# Substitutions in a minibinder against Mythimna OBP2

The target is OBP2 from Mythimna.

Target sequence: MSDFTCIILCALVMSISRVDAGVPLGLGDINAILLDCANKNKVTNDQLRAVVKSQDTTNVNPCFFACLFKKSRFLNGKGDLDVNAGLAYVKQVMPNRPEIAMVENVVKKCESVKNVPVKDGAAGCERAALVVACLVEQKKTLKPK

Starting minibinder: SPSKDEMGYLMFLIAFFPEKYKSKVTKEEIEEFVESYPPDEEMLALFILAMLRKFGVNDFADKVEKAVEEKFGQ

Predicted structure:
Amino acid sequence: MSDFTCIILCALVMSISRVDAGVPLGLGDINAILLDCANKNKVTNDQLRAVVKSQDTTNVNPCFFACLFKKSRFLNGKGDLDVNAGLAYVKQVMPNRPEIAMVENVVKKCESVKNVPVKDGAAGCERAALVVACLVEQKKTLKPK
Amino acid sequence: SPSKDEMGYLMFLIAFFPEKYKSKVTKEEIEEFVESYPPDEEMLALFILAMLRKFGVNDFADKVEKAVEEKFGQ
């Protein structure tokens, strides 16, 4: 059974189950979230093109990532990291994905970011930057299963 | 051939699990996926590409970037 078959089945399951757990996210929904967070935080296509070329995200407003993490419930309204709330949301919108267990493992290794002192409180922008940095570092140490 | 949503999910899967998934798409499928984007979804294409670069999936990102530059003129 190919990995494409698994992806097709997951998309079908998400479409069928949207009544019970809310509407599954499609690419149009993701695009709307990206545009909303980009507009609020002044992120432009040119800035993202610069990231692609430099492979350096430090020039992107970290409040953009905070907006995305708040939309996915990994940050709450107080700017606190809430890994369990974020994972519950991911499981709701992508049920029965075997990849969720590995996502959970990586994200839980970054849960200690909640304890790092930050200065911007409910904005959560500094914490979001720490979360992104941690996820990139954990991905480097992951071994494929 | 995968749908636009299925290809979108596959791009996120490749960012996290490149050894498992990056061989599951052809260059032609990448080009078709990017070509399917309307001009007002350029930011989504750039976000996916930036994510692939940030997570170090550079050989795959090269293929995606070529398609993005051909589609959006950059």
């Amino acid at each position: 059974m190919s990995d494409f078959t698994c992806i097709i089945l997951c998309a079908l399951v998400m479409s069928i189950s949207r009544v019970d757990a809310g509407v599954p996210l499609g690419l149009g929904d993701i695009n709307a979230i990206l545009l909303d967070c980009a507009n609020k935080n002044k992120v432009t296509n040119d800035q993202l093109r610069a990231v692609v070329k430099s492979q350096d995200t430090t020039n992107v407003n970290p409040c953009f990532f905070a907006c995305l993490f708040k939309k996915s419930r990994f940050l709450n309204g107080k700017g606190d990291l809430d890994v369990n709330a974020g994972l519950a949301y991911v499981k709701q919108v992508m049920p029965n994905r075997p990849e969720i267990a590995m996502v959970e493992n990586v994200v839980k290794k970054c849960e200690s970011v909640k304890n790092v002192p930050v200065k911007d409180g409910a904005a959560g922008c500094e914490r979001a930057a720490l979360v992104v940095a941690c996820l990139v570092e954990q991905k480097k140490t992951l071994k494929p299963k | 051939s995968p749908s636009k949503d299925e290809m979108g999910y596959l791009m996120f899967l490749i960012a996290f699990f490149p050894e498992k998934y990056k061989s599951k798409v052809t260059k032609e499928e990448i080009e078709e996926f990017v070509e399917s984007y309307p001009p007002d979804e350029e930011m989504l294409a750039l976000f996916i590409l930036a994510m692939l670069r940030k997570f170090g999936v550079n050989d795959f990102a090269d293929k995606v970037e070529k398609a993005v530059e051909e589609k959006f003129g950059q």

Nothing here is measured in a lab: every structure and outcome is a computed prediction.

## Step 1: A50V

With A50V, predicted binding goes up. Ala50, in the binder's fourth helix, rests against the target's Val51, and valine keeps that contact while also reaching Leu48. Its extra methyl groups plausibly fill out this hydrophobic patch. The pose also shifts, adding a salt bridge from binder Glu69 to target Lys53, so the gain may not be purely local. This variant becomes the parent.

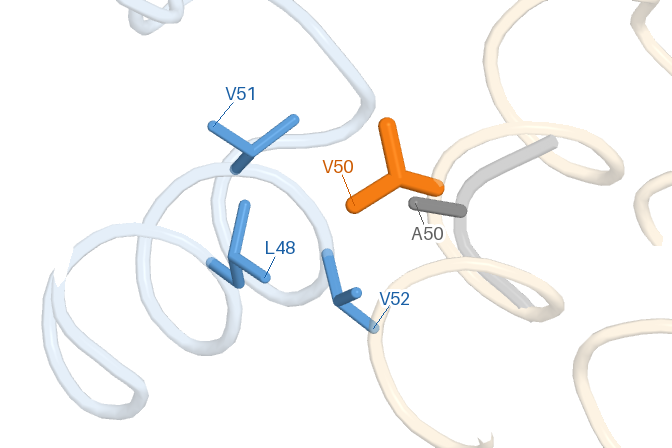
A50V near target Leu48, Val51 and Val52, with the old side chain gray, the new one orange and target residues blue. In every panel, a dashed line is a polar contact in that particular model; the text follows the consensus of the predictions, so the two can differ.

## Step 2: I48M

The binder is changed by I48M, with essentially no net effect on predicted binding. Ile48, on helix 4, has no consistent contact with the target, and methionine only grazes the target's Leu27 in a shifted pose. The position seems too peripheral for the swap to matter. The parent stays.

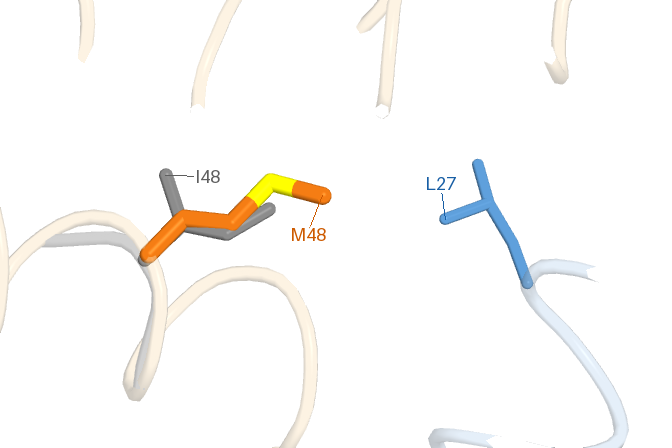
I48M beside target Leu27.

## Step 3: M43L

Carrying M43L, the binder is expected to attach less firmly. Met43, early in helix 4, lies against target Leu35, Ala38 and Leu48. Leucine keeps both leucine contacts but trades Ala38 for Leu34. As the pose moves, binder Asp40 loses a backbone hydrogen bond to target Asn31, and binder Pro18 leaves target Lys139. The side chain is still hydrophobic, so the cost may lie in that rearrangement. Met43 stays for now.

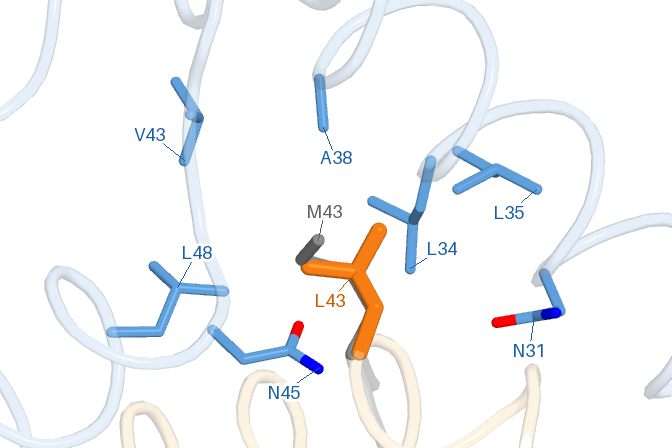
M43L among target Leu34, Leu35, Ala38 and Leu48.

## Step 4: F47D

If F47D is applied, predicted binding drops sharply. Phe47, on helix 4, nestles among target Leu34, Phe64 and Leu68, while the aspartate variant yields no reliable complex. Replacing a large ring with a small charged group probably leaves a cavity and puts a carboxylate where nothing can compensate for its lost water. The parent is unchanged.

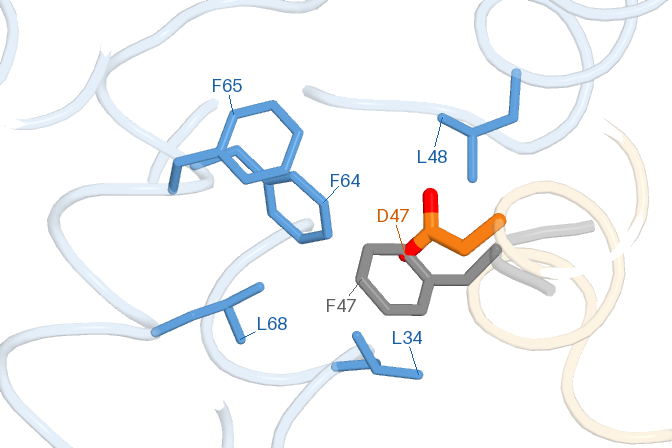
F47D laid onto the parent's pose, near target Leu34, Phe64 and Leu68.

## Step 5: F16L+V50A

Here F16L+V50A is modeled, and it appears to impair binding. Binder residue 16, in helix 1, moves from target Val106 to Ile7. Residue 50 gives up target Leu48 and Val51 for Val52, and the pose shifts. Both side chains shrink, which may loosen the packing. V50A undoes the gain from step 1, so F16L cannot be blamed on its own. Neither is kept.

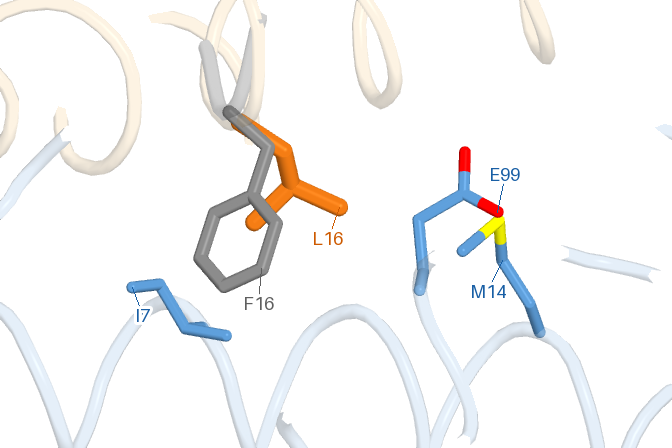
F16L near target Ile7, Met14 and Glu99, with the old binder laid onto the new pose.

## Step 6: M43G

For M43G, predicted binding points steeply downward. The model no longer places the binder with any certainty. Glycine removes the side chain that covers target Leu35, Ala38 and Leu48, and it is also a poor helix former. Either could explain why it fares much worse than leucine. The parent stays.

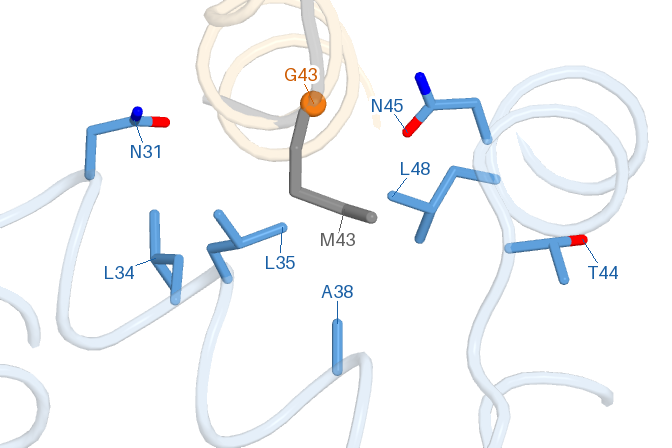
M43G near target Leu35, Ala38 and Leu48.

## Step 7: F55Y

Changing the binder by F55Y severely impairs predicted binding. Phe55, at the end of helix 4, sits against target Leu135, Val136 and Lys139, and makes a backbone hydrogen bond with that lysine. Tyrosine adds just a hydroxyl, yet no dependable pose emerges. The site may lack room or a partner for a polar tip. Phe55 is retained.

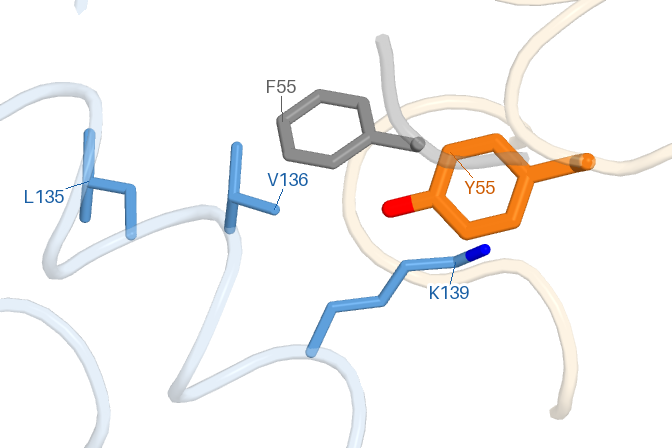
F55Y laid onto the parent's pose, beside target Leu135, Val136 and Lys139.

## Step 8: F17L

With F17L, the binder is predicted to hold far less firmly. Phe17, in the loop after helix 1, contacts target Met102 and Leu142, whereas the leucine variant has no convincing docked position. Hydrophobicity alone seems insufficient here, and the ring's reach or flat face may be needed. The substitution is dropped.

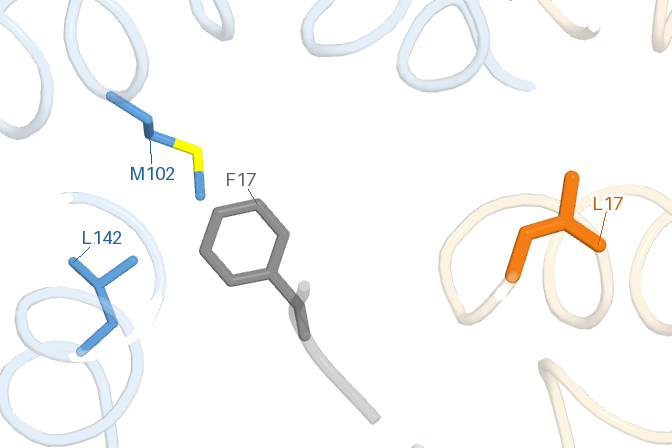
F17L laid onto the parent's pose, near target Met102 and Leu142.

## Step 9: K54I

Apply K54I and predicted binding rises. Lys54, on helix 4, only brushes target Val132 and Val136, while isoleucine settles against Gln55. The pose adjusts, bringing binder Phe17 onto target Glu99 and binder Glu42 onto Asn45, though some other contacts go. A compact nonpolar group probably suits these surroundings better than a flexible charged one. This is the new parent.

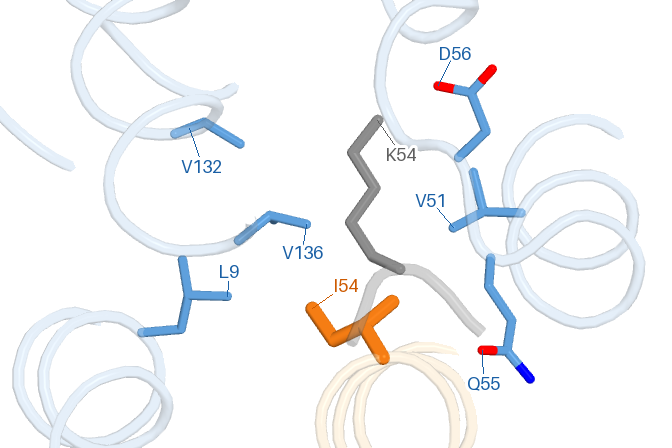
K54I near target Gln55, Val132 and Val136.

## Step 10: D40E+R53V

Modeling D40E+R53V suggests weaker binding. Asp40, in the loop before helix 4, makes a backbone hydrogen bond to target Asn31, but glutamate has no lasting contact. Binder Arg53 lies along target Val52 and Gln55. Valine keeps Gln55 and gains a backbone hydrogen bond to Lys139, but loses Val52 as the pose shifts. Either substitution could be responsible, and neither goes forward.

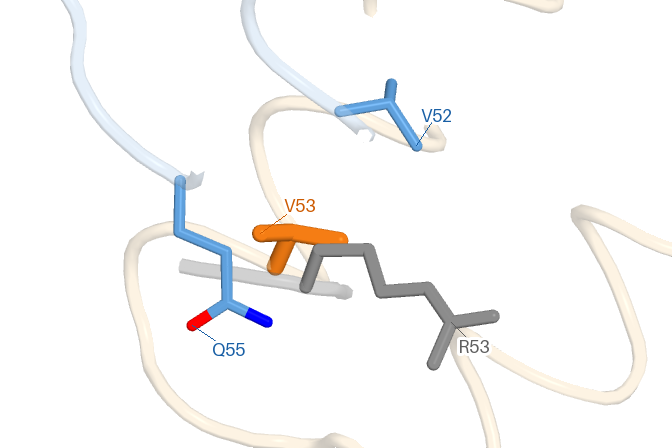
R53V beside target Val52 and Gln55.

## Step 11: M43L+N58D

For M43L+N58D, the predicted direction is upward. Leu43 keeps target Leu34, Leu35 and Leu48 but gives up methionine's contacts with Ala38, Thr44 and Asn45. Binder residue 58, in helix 5, just skims target Gln55 before and after. Binder Ile54 picks up target Val51, but otherwise the contacts explain little.

M43L alone hurts in step 3, so the difference could come from Asp58, from the Ile54 background or from their combination. Both substitutions join the parent.

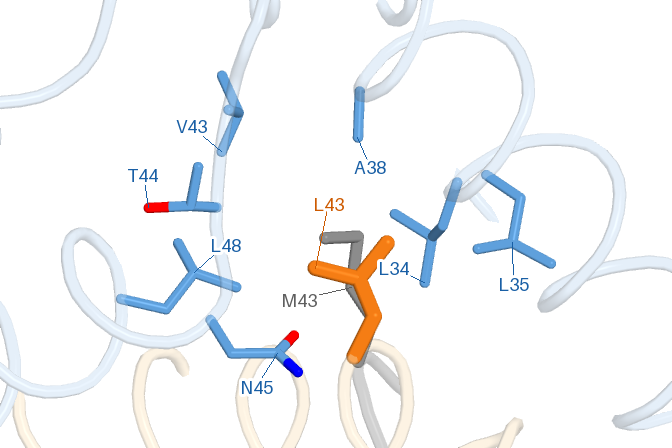
M43L among target Leu34, Leu35, Ala38, Asn45 and Leu48.

## Step 12: A15T+P18I

The binder takes A15T+P18I, and a large loss of predicted binding follows. Ala15 in helix 1 and Pro18 in helix 2 both have only glancing contact with target Thr5. The variant docks differently, with Thr15 on target Glu99 and Val103, and Ile18 on Met102 and Val106. Losing proline or adding bulk may disturb the turn between these helices, and the new contacts evidently do not compensate. The parent stays.

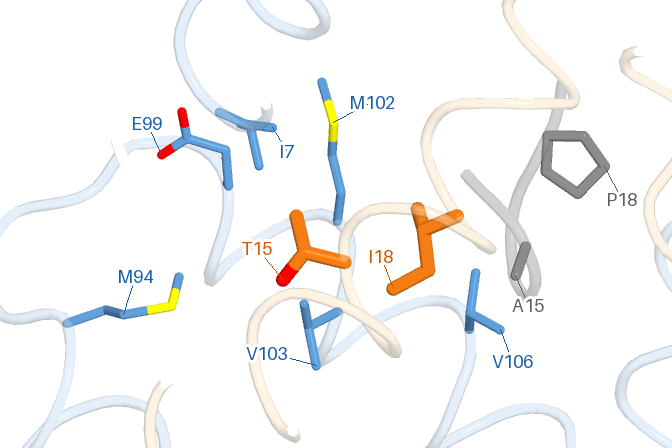
A15T+P18I near target Glu99, Met102, Val103 and Val106, with the old binder laid onto the new pose.

## Step 13: G8T+V50A

Carrying G8T+V50A, the binder is expected to attach more firmly. Gly8, in helix 1, hardly reaches target Leu27. Threonine contacts Ile30 and hydrogen bonds to Asn31, a good use of a side chain with both a methyl and a hydroxyl. In the shifted pose, binder Asp5 and Tyr37 also hydrogen bond to Asn31. Ala50 keeps target Val51 but loses Leu48.

The network around Asn31 is a plausible source of the gain, although G8T is never tested alone. Both substitutions are carried forward.

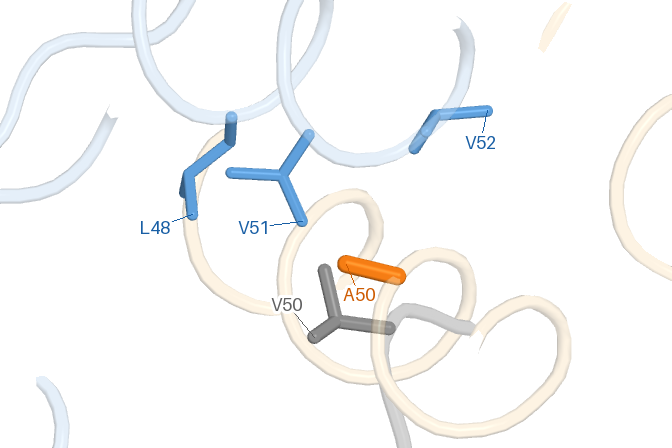
V50A near target Leu48, Val51 and Val52.

## Step 14: I48M

If I48M is applied to this parent, predicted binding stays about flat. Ile48 again has no regular partner, and methionine only brushes target Leu34. The pose shifts, with binder Ile54 gaining target Thr57 and binder Tyr37 losing its bond to Asn31. As in step 2, position 48 appears to contribute little directly. Ile48 stays.

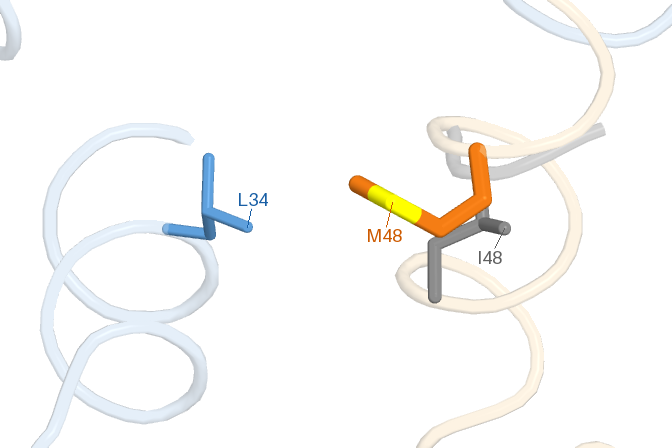
I48M beside target Leu34.

## Step 15: D5T+L49Y

The model predicts that D5T+L49Y greatly impairs binding. Asp5, in helix 1, lies against target Leu27, Gly28 and Ile30. It hydrogen bonds to the backbones of Ile30 and Asn31 and to the Asn31 side chain. Threonine retains only a faint touch on Leu27.

Binder residue 49 contacts target Val52 as either leucine or tyrosine, though neighboring Ala50 loses target Val51. The missing hydrogen bonds are the likelier cause, but the pairing leaves that open. Both substitutions are discarded.

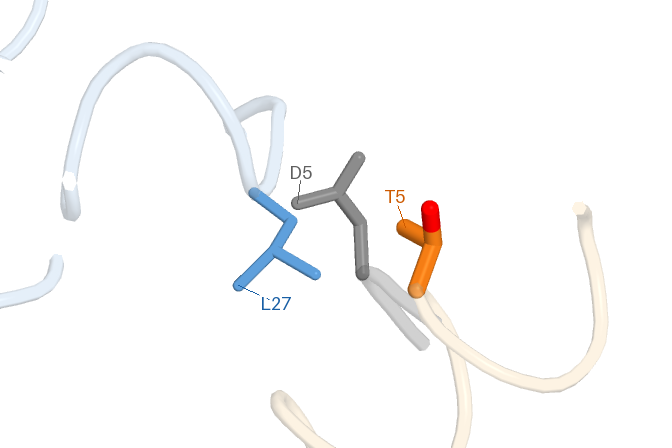
D5T beside target Leu27, with the old binder laid onto the new pose.

## Step 16: F55R

With F55R, predicted binding heads downward. Phe55 sits on target Val136 and Lys139, while arginine contacts Cys6 instead. The pose moves, and binder Tyr37 loses its hydrogen bond to target Asn31. A positive charge is probably unwelcome beside a valine and a lysine. Together with step 7, this suggests a site that prefers a nonpolar ring. The parent stays.

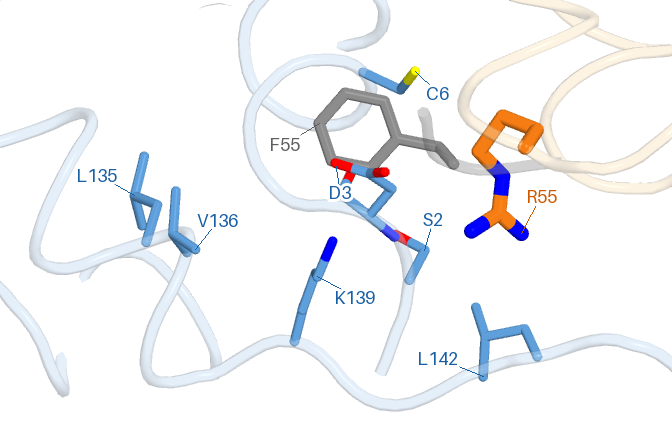
F55R near target Cys6, Val136 and Lys139.

## Step 17: D5I+I54Q

Changing the binder by D5I+I54Q brings a steep fall in predicted binding. Isoleucine's side chain cannot make Asp5's hydrogen bonds, and it merely grazes target Asp29. Gln54 abandons target Val51 and Gln55 for Met1. Binder Phe47 also loses target Leu48. One substitution removes a polar anchor and the other nonpolar packing, so both may contribute. Neither is kept.

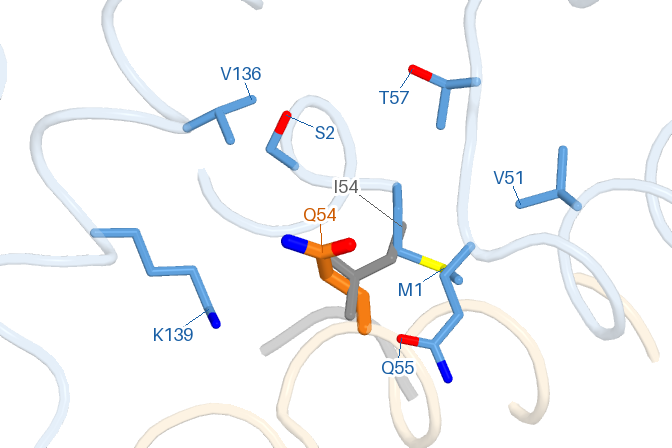
I54Q near target Met1, Val51 and Gln55.

## Step 18: R53E

Carrying R53E, the binder is predicted to attach much less firmly. Arg53 rests on target Gln55, while glutamate hydrogen bonds to it and contacts Val52. Elsewhere, binder Tyr37 loses target Asn31 and binder Glu41 loses Leu35. The local contacts do not explain so large a drop. Reversing the charge might upset broader electrostatics or the binder's own fold. Arg53 stays.

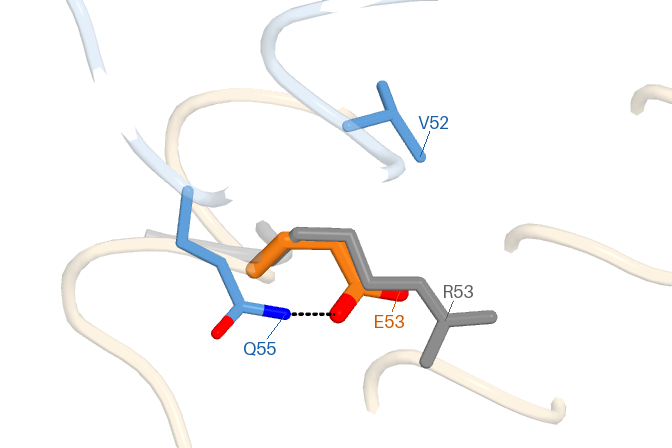
R53E beside target Val52 and Gln55.

## The best design

The parent from step 13 is the best overall. It differs from the start by G8T+M43L+K54I+N58D, with position 50 back at alanine. Its predicted binding is far better than the starting design's, and its interface is modeled with confidence.

Final sequence: SPSKDEMTYLMFLIAFFPEKYKSKVTKEEIEEFVESYPPDEELLALFILAMLRIFGVDDFADKVEKAVEEKFGQ

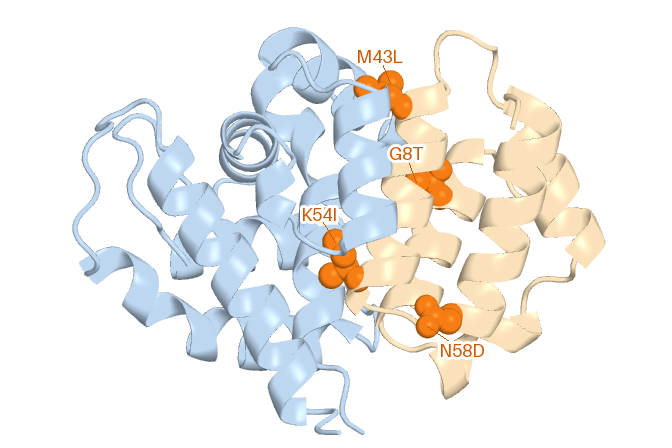
The final complex, with the target pale blue, the binder pale orange and side chains that differ from the start as orange spheres.

## What OBP2 wants from a binder

The predictions favor a largely hydrophobic face on binder helix 4. Phe47 covers target Leu34, Leu48 and Phe64, supported by Leu44 and Leu46. Position 43 needs a sizable nonpolar side chain, with the choice of methionine or leucine depending on context. Alanine or valine at 50 and isoleucine at 54 suit the patch around target Val51. Phenylalanine is preferred at 55, against target Val136 and Lys139, and at 17, against Met102.

They also favor hydrogen bonding partners around target Asn31, supplied by binder Asp5, Thr8 and Tyr37, though the evidence for Asp5 and Thr8 comes from paired substitutions. Binder Glu42 keeps a salt bridge with target Arg49, but is never varied. Arginine is the best option tried at binder position 53, while 48 accepts isoleucine or methionine.

The models argue against aspartate at binder position 47, glycine at 43, leucine at 17, tyrosine or arginine at 55, and glutamate at 53. Replacing Asp5 or changing Ala15 and Pro18 together also looks risky.